# Nanobody Design Against Campylobacter Cas2

The target is Cas2, a CRISPR-associated endoribonuclease from Campylobacter; the binder is a nanobody. Structures and outcomes here are all computed, with each binding effect judged from a predicted complex, and none is measured.

Target sequence: MRYLICYDIENSKNRTKLFERLKDFGLLAVQKSVFYGELSRADKLAIKELLSKYCAKSDKAIIASVNLDFNDTLGYTKECFESKIYEII

Starting nanobody, the first baseline, numbered sequentially along the chain: EVQLQESGGGLVQAGGSLRLSCAASGRTSSIRLVGWFRQAPGKEREFVAEITWTASITYYADSVKGRFTISRDNAKNTVYLQMNSLKPEDTAVYYCAAKEKGKQSYAYWGQGTQVTVSS

A model of the two together, with the target as the first chain:
């Protein structure tokens, strides 16, 4: 199932740590604090735990189940939305 | 690369228990998630359970909740599937699989281990 993950985190160190941890899931960093891609159920649960860990009381985050339509985007190439992971290497 | 080896399969009577093991080798530092899948004759492979490599978050298929437990050994590169209250419907080849950091899909698969539950 595809998800959009958005966060608004004030502390610079926490924001950077969360960004690095979210890359481990193979998600596409579509904007500065926005990730998109396919998650399993345990992946989603793990991300909820990460958000709880790195968000302070005043911070905000969203996990939304959504399929993005490339035709409704601006400034992206179709390749940006490929979810296929290359196994060539 | 990651290599996975299942063990612990066999023949067991209904109501019995088995514990499957999934030993990981190679670039095990790249693993972030391990899952168990099964395939019965004439059926598609189905999800059973998964566990995060580092955080011990688990998820189970509805058909096995309360009967199966996935776990990991922190000192070993091994994930277990404890199968209790086994039914004939649990008869299948069980596969372990792994997702690596930076990837979305299960890319590494073991050879499979046969589990047969007799009535």
């Amino acid at each position: 199932m595809r998800y959009l993950i958005c966060y608004d985190i004030e502390n610079s160190k926490n924001r950077t740590k969360l960004f690095e941890r979210l890359k481990d899931f193979g998600l596409l960093a579509v904007q500065k604090s926005v990730f998109y891609g396919e998650l399993s159920r345990a992946d989603k649960l793990a991300i909820k735990e990460l958000l709880s860990k790195y968000c302070a009381k005043s911070d905000k985050a969203i996990i939304a189940s959504v399929n993005l339509d490339f035709n409704d985007t601006l400034g992206y190439t179709k390749e940006c939305f490929e979810s296929k992971i290359y196994e060539i290497i | 690369e990651v290599q996975l080896q299942e063990s612990g399969g066999g023949l067991v009577q209904a109501g019995g228990s088995l514990r499957l093991s999934c030993a990981a080798s190679g670039r095990t530092s790249s693993i972030r998630l391990v899952g168990w899948f099964r395939q019965a004759p004439g059926k598609e492979r189905e999800f059973v359970a998964e566990i995060t490599w580092t955080a011990s978050i688990t998820y189970y298929a509805d058909s096995v909740k309360g009967r199966f437990t996935i776990s990991r050994d922190n000192a070993k590169n091994t994930v277990y599937l404890q199968m209790n209250s086994l039914k004939p419907e649990d008869t299948a080849v069980y596969y372990c699989a792994a997702k690596e950091k930076g990837k979305q899909s299960y890319a590494y698969w073991g050879q499979g281990t046969q589990v047969t539950v007799s009535s």

## Trial 1. Tyr106Phe

Tyr106Phe, in CDR3, is computed to be unfavorable, so the baseline keeps tyrosine. The replacement removes only a hydroxyl group. Neither side chain has a steady contact with the target in the models, so the contacts do not explain the result.

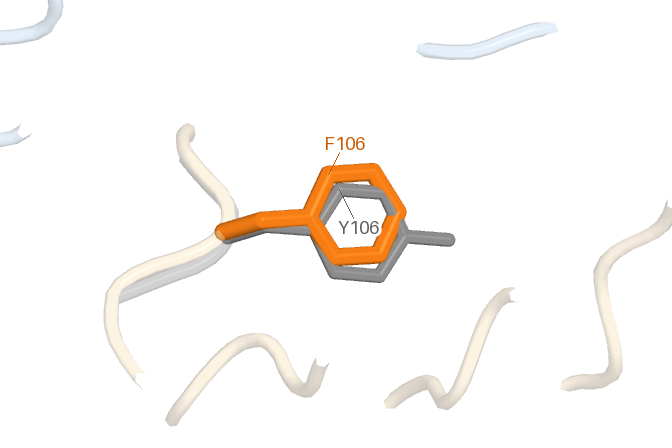
Close-up of Tyr106Phe, with the old side chain in gray and the new one in orange; no target residue (these would be blue) is close enough to be drawn. Dashes in these pictures mark polar contacts in a single prediction; only those that persist from model to model count as bonds in the text.

## Trial 2. Ala107Gly

The predicted effect of Ala107Gly, also in CDR3, is positive, and Gly107 joins the baseline. Position 107 has no steady target contact before or after the change. Glycine is smaller than alanine, but nothing at the modelled interface shows why that helps.

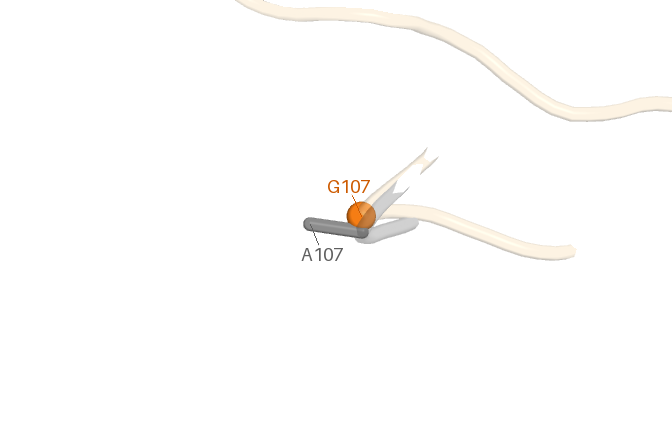
Close-up of Ala107Gly; no target residue is close enough to be drawn.

## Trial 3. Leu33Tyr

Leu33Tyr, in CDR1, is computed to be strongly unfavorable, and Leu33 stays. In the baseline, Leu33 lies at the edge of contact with the target's Ser40, Ala42 and Asp43. The variant has no reliable predicted placement, so its contacts cannot be read. Tyrosine's extra bulk may be hard to fit here.

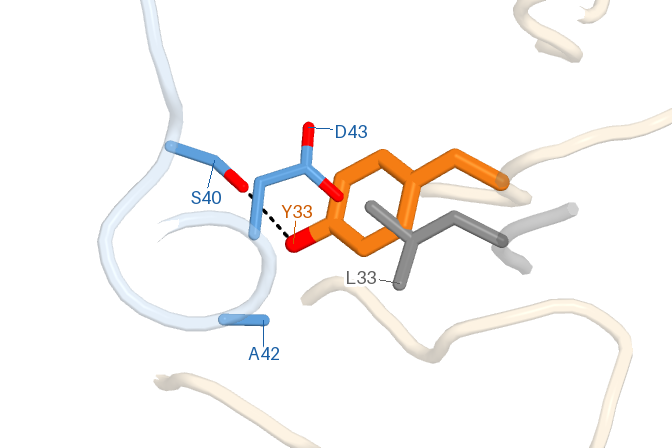
Close-up of Leu33Tyr near target residues Ser40, Ala42 and Asp43.

## Trial 4. Leu33Lys/Ile57Asn/Tyr59Ala/Lys101Phe

For Leu33Lys/Ile57Asn/Tyr59Ala/Lys101Phe the predicted effect is strongly negative; the baseline is unchanged. In CDR2, Ile57 rests against the target's Ala42, Leu45, Ala46 and Glu49, while Tyr59 hydrogen-bonds to Arg41 and lies against it. Lys101, in CDR3, only grazes Asp24. The model cannot place the variant with confidence. Polar Asn57 probably suits the apolar neighbors poorly, though the four changes cannot be separated.

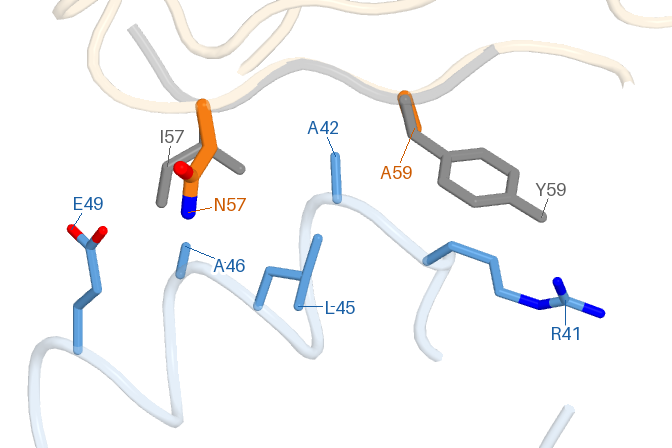
Close-up of Ile57Asn and Tyr59Ala, laid onto the earlier design's pose, near target residues Arg41, Ala42, Leu45, Ala46 and Glu49.

## Trial 5. Gly102Arg/Lys103Ser/Gln104Arg/Ser105Val

Gly102Arg/Lys103Ser/Gln104Arg/Ser105Val, a run of four in CDR3, is computed to be strongly unfavorable and is not carried forward. Gly102 shares a backbone-to-backbone hydrogen bond with the target's Asp24. The Gln104 side chain hydrogen-bonds to the backbone of Gly26 and Glu38 and also touches Gly37. Lys103 makes slight contacts, and Ser105 none that are steady. With the variant's placement uncertain, one can only suspect that two large, charged arginines fit badly.

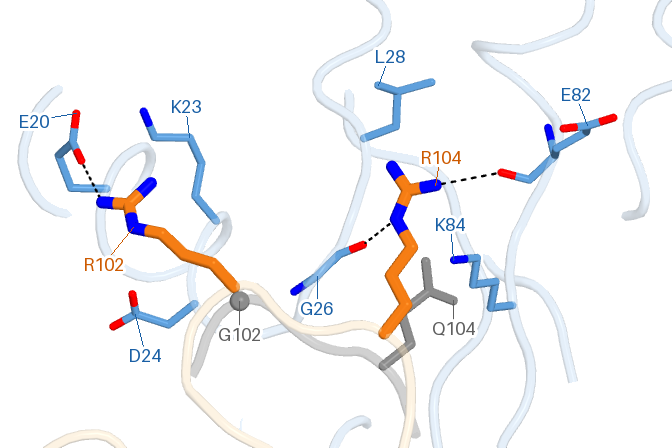
Close-up of Gln104Arg and Gly102Arg, with target residues including Lys23, Asp24, Gly26 and Lys84.

## Trial 6. Lys103Phe

Lys103Phe is computed to be favorable, and Phe103 enters the baseline beside Gly107. Lysine had only light contact with the target's Asp24, Phe25 and Gly26. Phenylalanine instead settles against Lys84, Ile85 and Tyr86. Its apolar, aromatic ring likely suits Ile85 and Tyr86 better than a charged chain does.

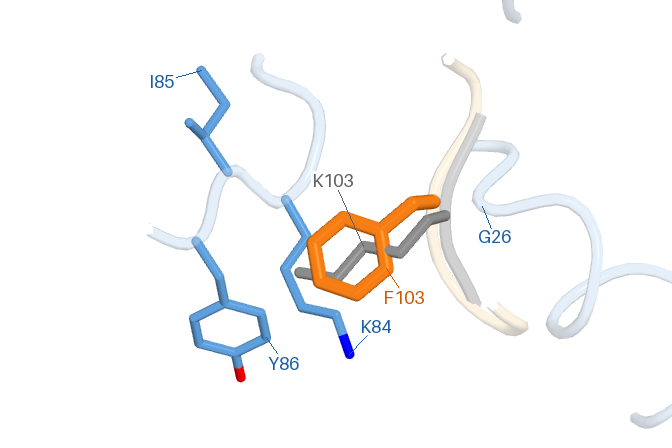
Close-up of Lys103Phe near target residues Gly26, Lys84, Ile85 and Tyr86.

## Trial 7. Arg32Val/Glu50Pro/Ser56Asp/Lys101Asn

The predicted effect of Arg32Val/Glu50Pro/Ser56Asp/Lys101Asn is strongly negative, and all four are dropped. Arg32, in CDR1, forms a salt bridge with the target's Asp43, hydrogen-bonds to the backbone of Asp24 and Phe25, and touches Phe25. Glu50, in CDR2, hydrogen-bonds to Ser40 and to the backbone of Ala42. Ser56 comes near Glu49, and Lys101 lies against Asp24. The variant's pose is unreliable, but uncharged valine could not keep the salt bridge, a plausible part of the loss.

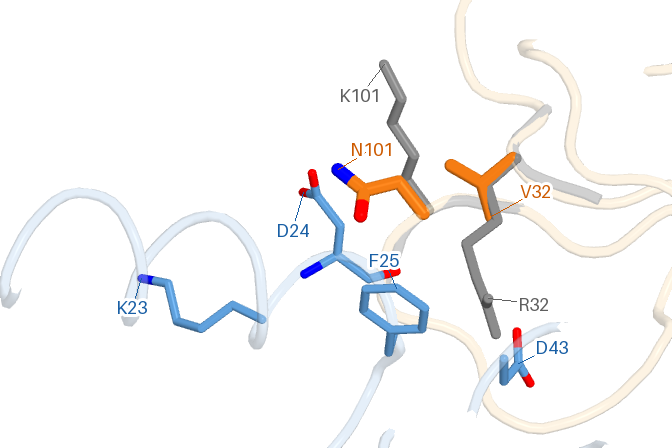
Close-up of Arg32Val and Lys101Asn, laid onto the earlier design's pose, near target residues Lys23, Asp24, Phe25 and Asp43.

## Trial 8. Gly102Lys

Gly102Lys is computed to be unfavorable, so Gly102 remains. The backbone hydrogen bond to the target's Asp24 survives. The losses are nearby: Arg32 gives up its hydrogen bond to the backbone of Phe25, and Phe103 its contact with Lys84. Lysine's added size may disturb these neighbors.

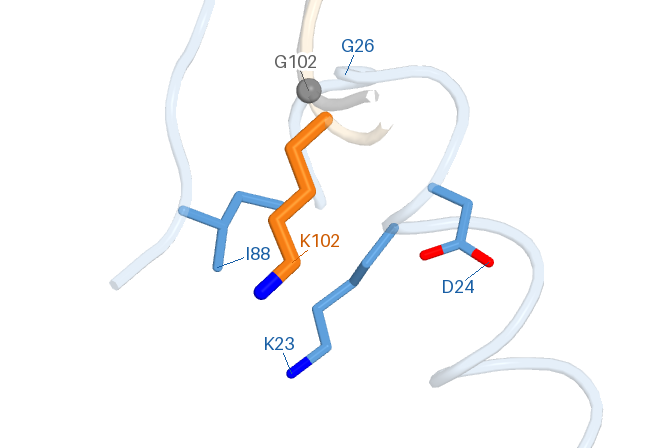
Close-up of Gly102Lys near target residues Lys23, Asp24, Gly26 and Ile88.

## Trial 9. Arg32Met/Glu50Met/Gly107Thr/Tyr108Trp

Arg32Met/Glu50Met/Gly107Thr/Tyr108Trp has a strongly negative predicted effect, leaving the baseline as it was. Arg32 and Glu50 hold the polar contacts described in Trial 7. Gly107 just reaches the target's Ile88, and Tyr108 has no steady contact. No dependable pose exists for the variant. Methionine has no charge to pair with Asp43, which may contribute, but the group hides each member's share.

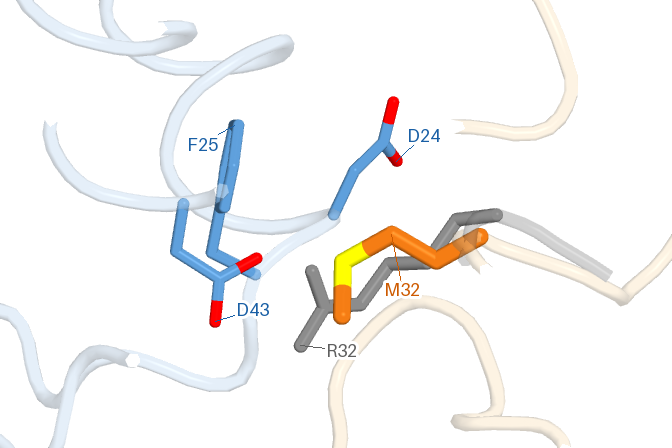
Close-up of Arg32Met, laid onto the earlier design's pose, near target residues Asp24, Phe25 and Asp43.

## Trial 10. Arg32Lys/Gly102Ala/Phe103Trp/Gln104Met

Arg32Lys/Gly102Ala/Phe103Trp/Gln104Met is computed to be strongly unfavorable; none is kept. Lys32 preserves the positive charge, and Trp103 stays aromatic, yet the model still finds no convincing placement. Met104 lacks the amide with which Gln104 bonds to the target's Gly26 and Glu38 backbone, a likely cost. The trial cannot show whether the other three replacements would be tolerated alone.

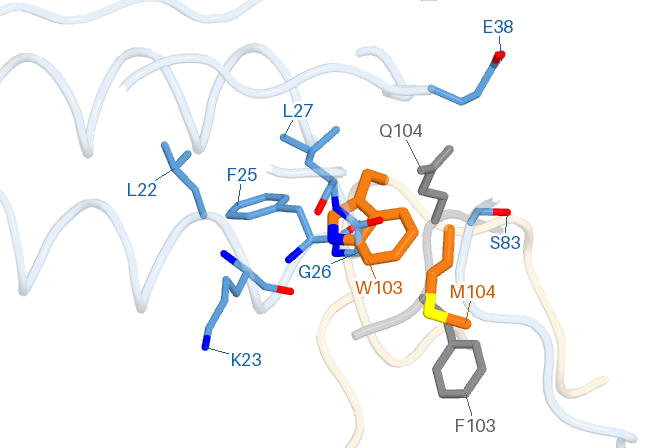
Close-up of Gln104Met and Phe103Trp, laid onto the earlier design's pose, with target residues including Phe25, Gly26, Glu38 and Ser83.

## Trial 11. Leu33His/Glu50Asp/Ile57Ala/Tyr59Phe

With Leu33His/Glu50Asp/Ile57Ala/Tyr59Phe, the predicted effect is again strongly negative, and the baseline stands. Asp50 keeps the negative charge on a shorter chain, and Phe59 keeps the ring without the hydroxyl. Ala57 is much smaller than the isoleucine that covers the target's Ala42, Leu45, Ala46 and Glu49, so it probably covers them less well. The new contacts cannot be trusted, and no single change can be blamed.

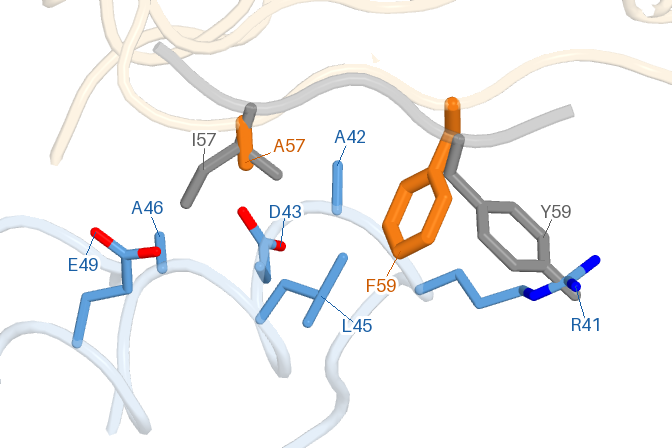
Close-up of Tyr59Phe and Ile57Ala near target residues Arg41, Ala42, Asp43, Leu45, Ala46 and Glu49.

## Trial 12. Thr52Ile/Ala55Met/Ile57Val/Tyr106Phe

Thr52Ile/Ala55Met/Ile57Val/Tyr106Phe is computed to be favorable, and all four enter the baseline. Thr52 and Ala55 had no steady contacts. Now Ile52 meets the target's Ala42 and Ala46, and Met55 meets Ala46, Glu49 and Leu50. Val57 keeps Ala42, Leu45 and Ala46 but loses Glu49, while Phe106 just reaches Tyr86. Larger apolar side chains at 52 and 55 plausibly suit this largely apolar patch. The credit belongs to the group, and Tyr106Phe alone was unfavorable in Trial 1.

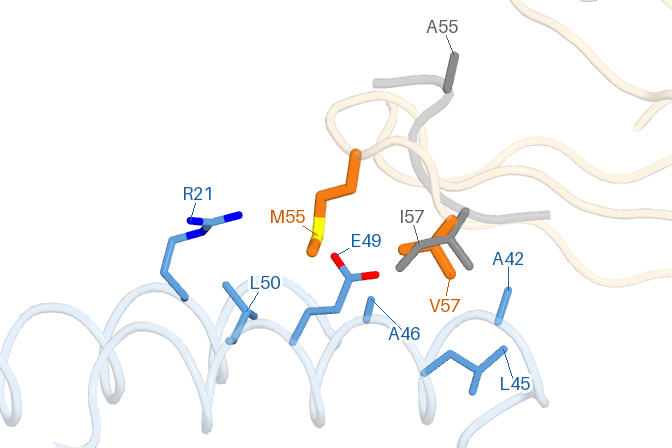
Close-up of Ile57Val and Ala55Met near target residues Arg21, Ala42, Leu45, Ala46, Glu49 and Leu50.

## Trial 13. Ile52Tyr

Ile52Tyr is computed to be strongly unfavorable, so Ile52 stays. Tyr52 actually gains contact with the target's Phe25 and a hydrogen bond to Asp43, while keeping Ala42 and Ala46. Elsewhere, Arg32 loses its hydrogen bond to the backbone of Phe25 but touches Asp24, Glu50 loses its bond to the backbone of Ala42, and Val57 loses Leu45. Tyrosine's size may force these neighbors to shift.

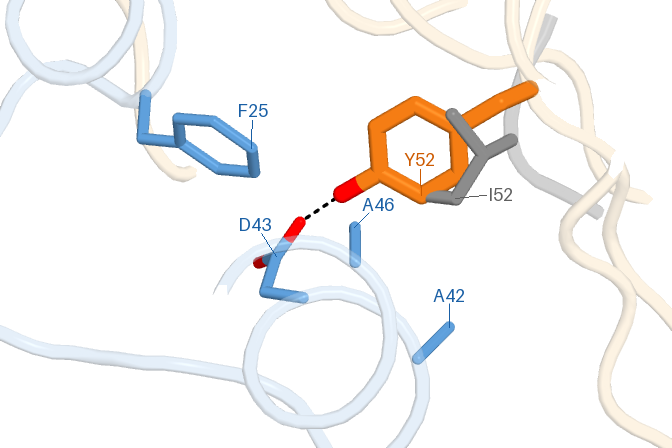
Close-up of Ile52Tyr near target residues Phe25, Ala42, Asp43 and Ala46.

## Trial 14. Thr54Ser/Tyr59Trp/Lys99Gln/Ser105Asp

The predicted effect of Thr54Ser/Tyr59Trp/Lys99Gln/Ser105Asp is strongly negative, and the baseline is retained. Lys99, in CDR3, forms a salt bridge with the target's Asp43. Tyr59 hydrogen-bonds to Arg41, the backbone of Ser105 hydrogen-bonds to Tyr86, and Thr54 lightly meets Arg21. The variant cannot be placed reliably. Neutral Gln99 could not maintain the salt bridge, one possible reason among four changes.

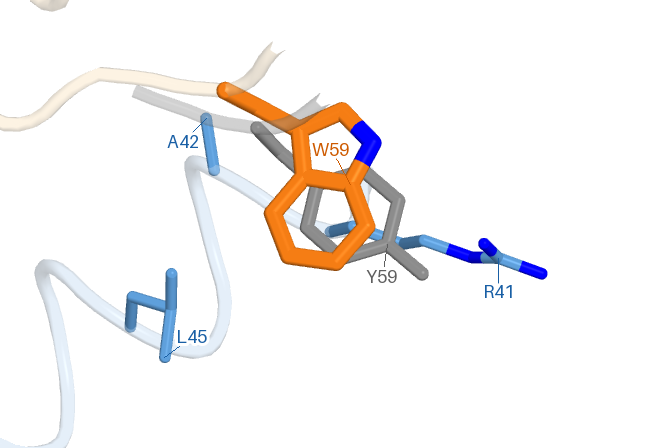
Close-up of Tyr59Trp near target residues Arg41, Ala42 and Leu45.

## Trial 15. Gln104His

Gln104His is computed to be unfavorable, and Gln104 is kept. His104 touches the target's Glu38, Ser83 and Lys84, but the hydrogen bonds to the backbone of Gly26 and Glu38 disappear. Phe103 also loses Ile85, and the backbone of Ser105 loses its hydrogen bond to Tyr86. Histidine, though polar, seems a poor substitute for glutamine's amide.

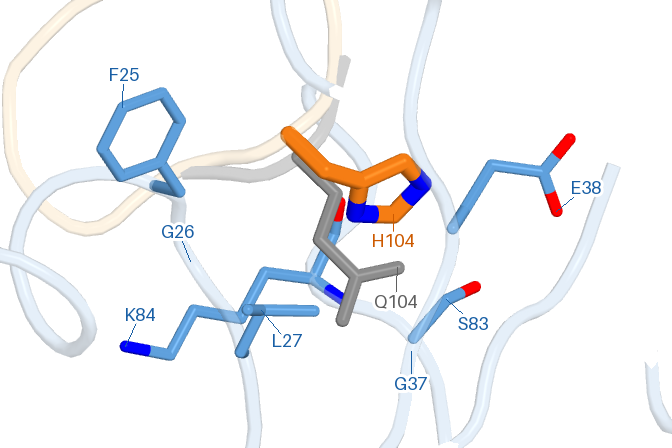
Close-up of Gln104His, with target residues including Gly26, Gly37, Glu38, Ser83 and Lys84.

## Trial 16. Glu50Val

Glu50Val, tested alone, is computed to be strongly unfavorable; Glu50 remains. Its hydrogen bonds to the target's Ser40 and to the backbone of Ala42 are beyond valine's apolar side chain, which probably explains much of the loss. The variant's own pose is too uncertain to interpret.

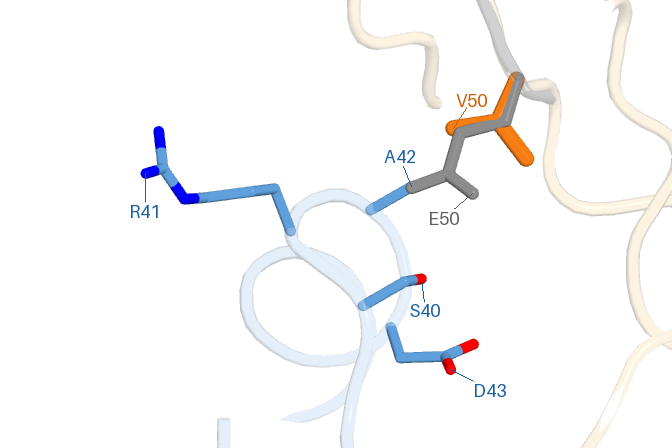
Close-up of Glu50Val, laid onto the earlier design's pose, near target residues Ser40, Arg41, Ala42 and Asp43.

## Trial 17. Arg32Met/Glu100Lys/Phe103Val/Gln104Lys

Arg32Met/Glu100Lys/Phe103Val/Gln104Lys has a strongly negative predicted effect and is set aside. Glu100 touches the target's Tyr86 and hydrogen-bonds to it through its backbone. Phe103 covers Lys84, Ile85 and Tyr86, and the smaller, non-aromatic Val103 probably covers them less well. Without a credible pose, the four contributions remain tangled.

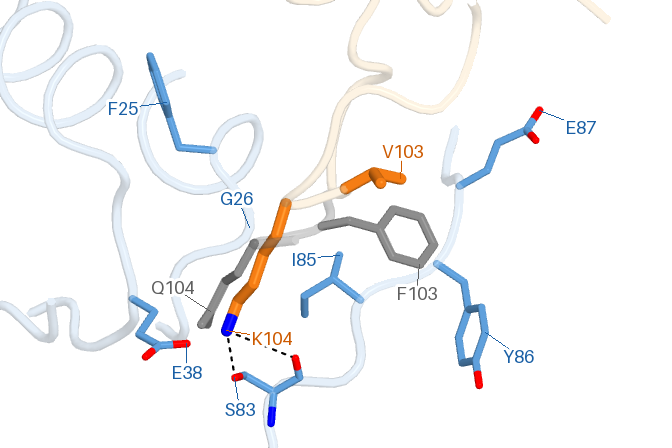
Close-up of Gln104Lys and Phe103Val, with target residues including Gly26, Glu38, Ser83, Ile85 and Tyr86.

## Trial 18. Val57Ile

Val57Ile is computed to be neutral, and the baseline keeps valine. Isoleucine regains contact with the target's Glu49 and retains Ala42, Leu45 and Ala46. The two side chains are similar in size and both apolar, so near-equivalence is reasonable.

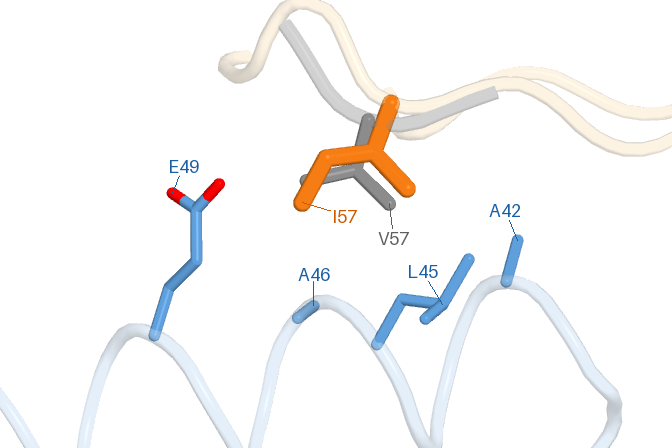
Close-up of Val57Ile near target residues Ala42, Leu45, Ala46 and Glu49.

## Trial 19. Glu50Ile/Val57Ser/Ser105Gly/Phe106Leu

Glu50Ile/Val57Ser/Ser105Gly/Phe106Leu is computed to be strongly unfavorable, so the baseline does not change. Like valine in Trial 16, Ile50 cannot make Glu50's hydrogen bonds to the target, a likely contributor. The pose is unreliable, and the effects of the other three changes stay unresolved.

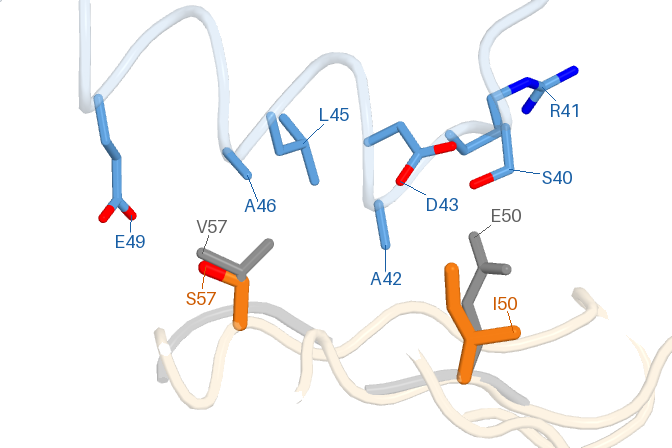
Close-up of Glu50Ile and Val57Ser, laid onto the earlier design's pose, with target residues including Ser40, Ala42, Leu45, Ala46 and Glu49.

## The Final Design

The best design is the baseline set in Trial 12. It carries Thr52Ile, Ala55Met, Ile57Val, Lys103Phe, Tyr106Phe and Ala107Gly, and is predicted to be far better than the start.

Final nanobody: EVQLQESGGGLVQAGGSLRLSCAASGRTSSIRLVGWFRQAPGKEREFVAEIIWTMSVTYYADSVKGRFTISRDNAKNTVYLQMNSLKPEDTAVYYCAAKEKGFQSFGYWGQGTQVTVSS

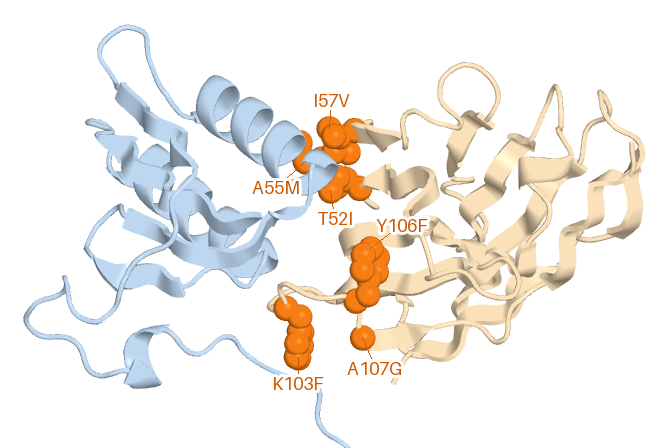
The whole final complex, with the target in pale blue, the binder in pale orange, and the side chains that differ from the start as orange spheres.

## What This Target Wants from a Binder

The predictions favor a polar frame around apolar contacts. Glu50 is the best-supported polar position: valine alone is strongly unfavorable, and every group that changes Glu50 fares badly. Gln104 should keep its amide, since histidine alone is unfavorable. Arg32 and Lys99 both pair with the target's Asp43 and are best left alone, though they were changed only in groups.

Around the target's Ala42, Leu45, Ala46 and Leu50, the models favor apolar side chains of moderate size: isoleucine at 52, methionine at 55, and valine or isoleucine at 57. Tyrosine at 52 is too costly despite its added contacts. Near Ile85 and Tyr86, phenylalanine at 103 is favored over lysine.

Gly102 is best kept small, as lysine there is unfavorable, and Leu33 is best not replaced by tyrosine. Tyr59 is safest unchanged, though no trial isolates it. Gly107 helps for reasons the contacts do not reveal, and the value of Phe106 remains unsettled.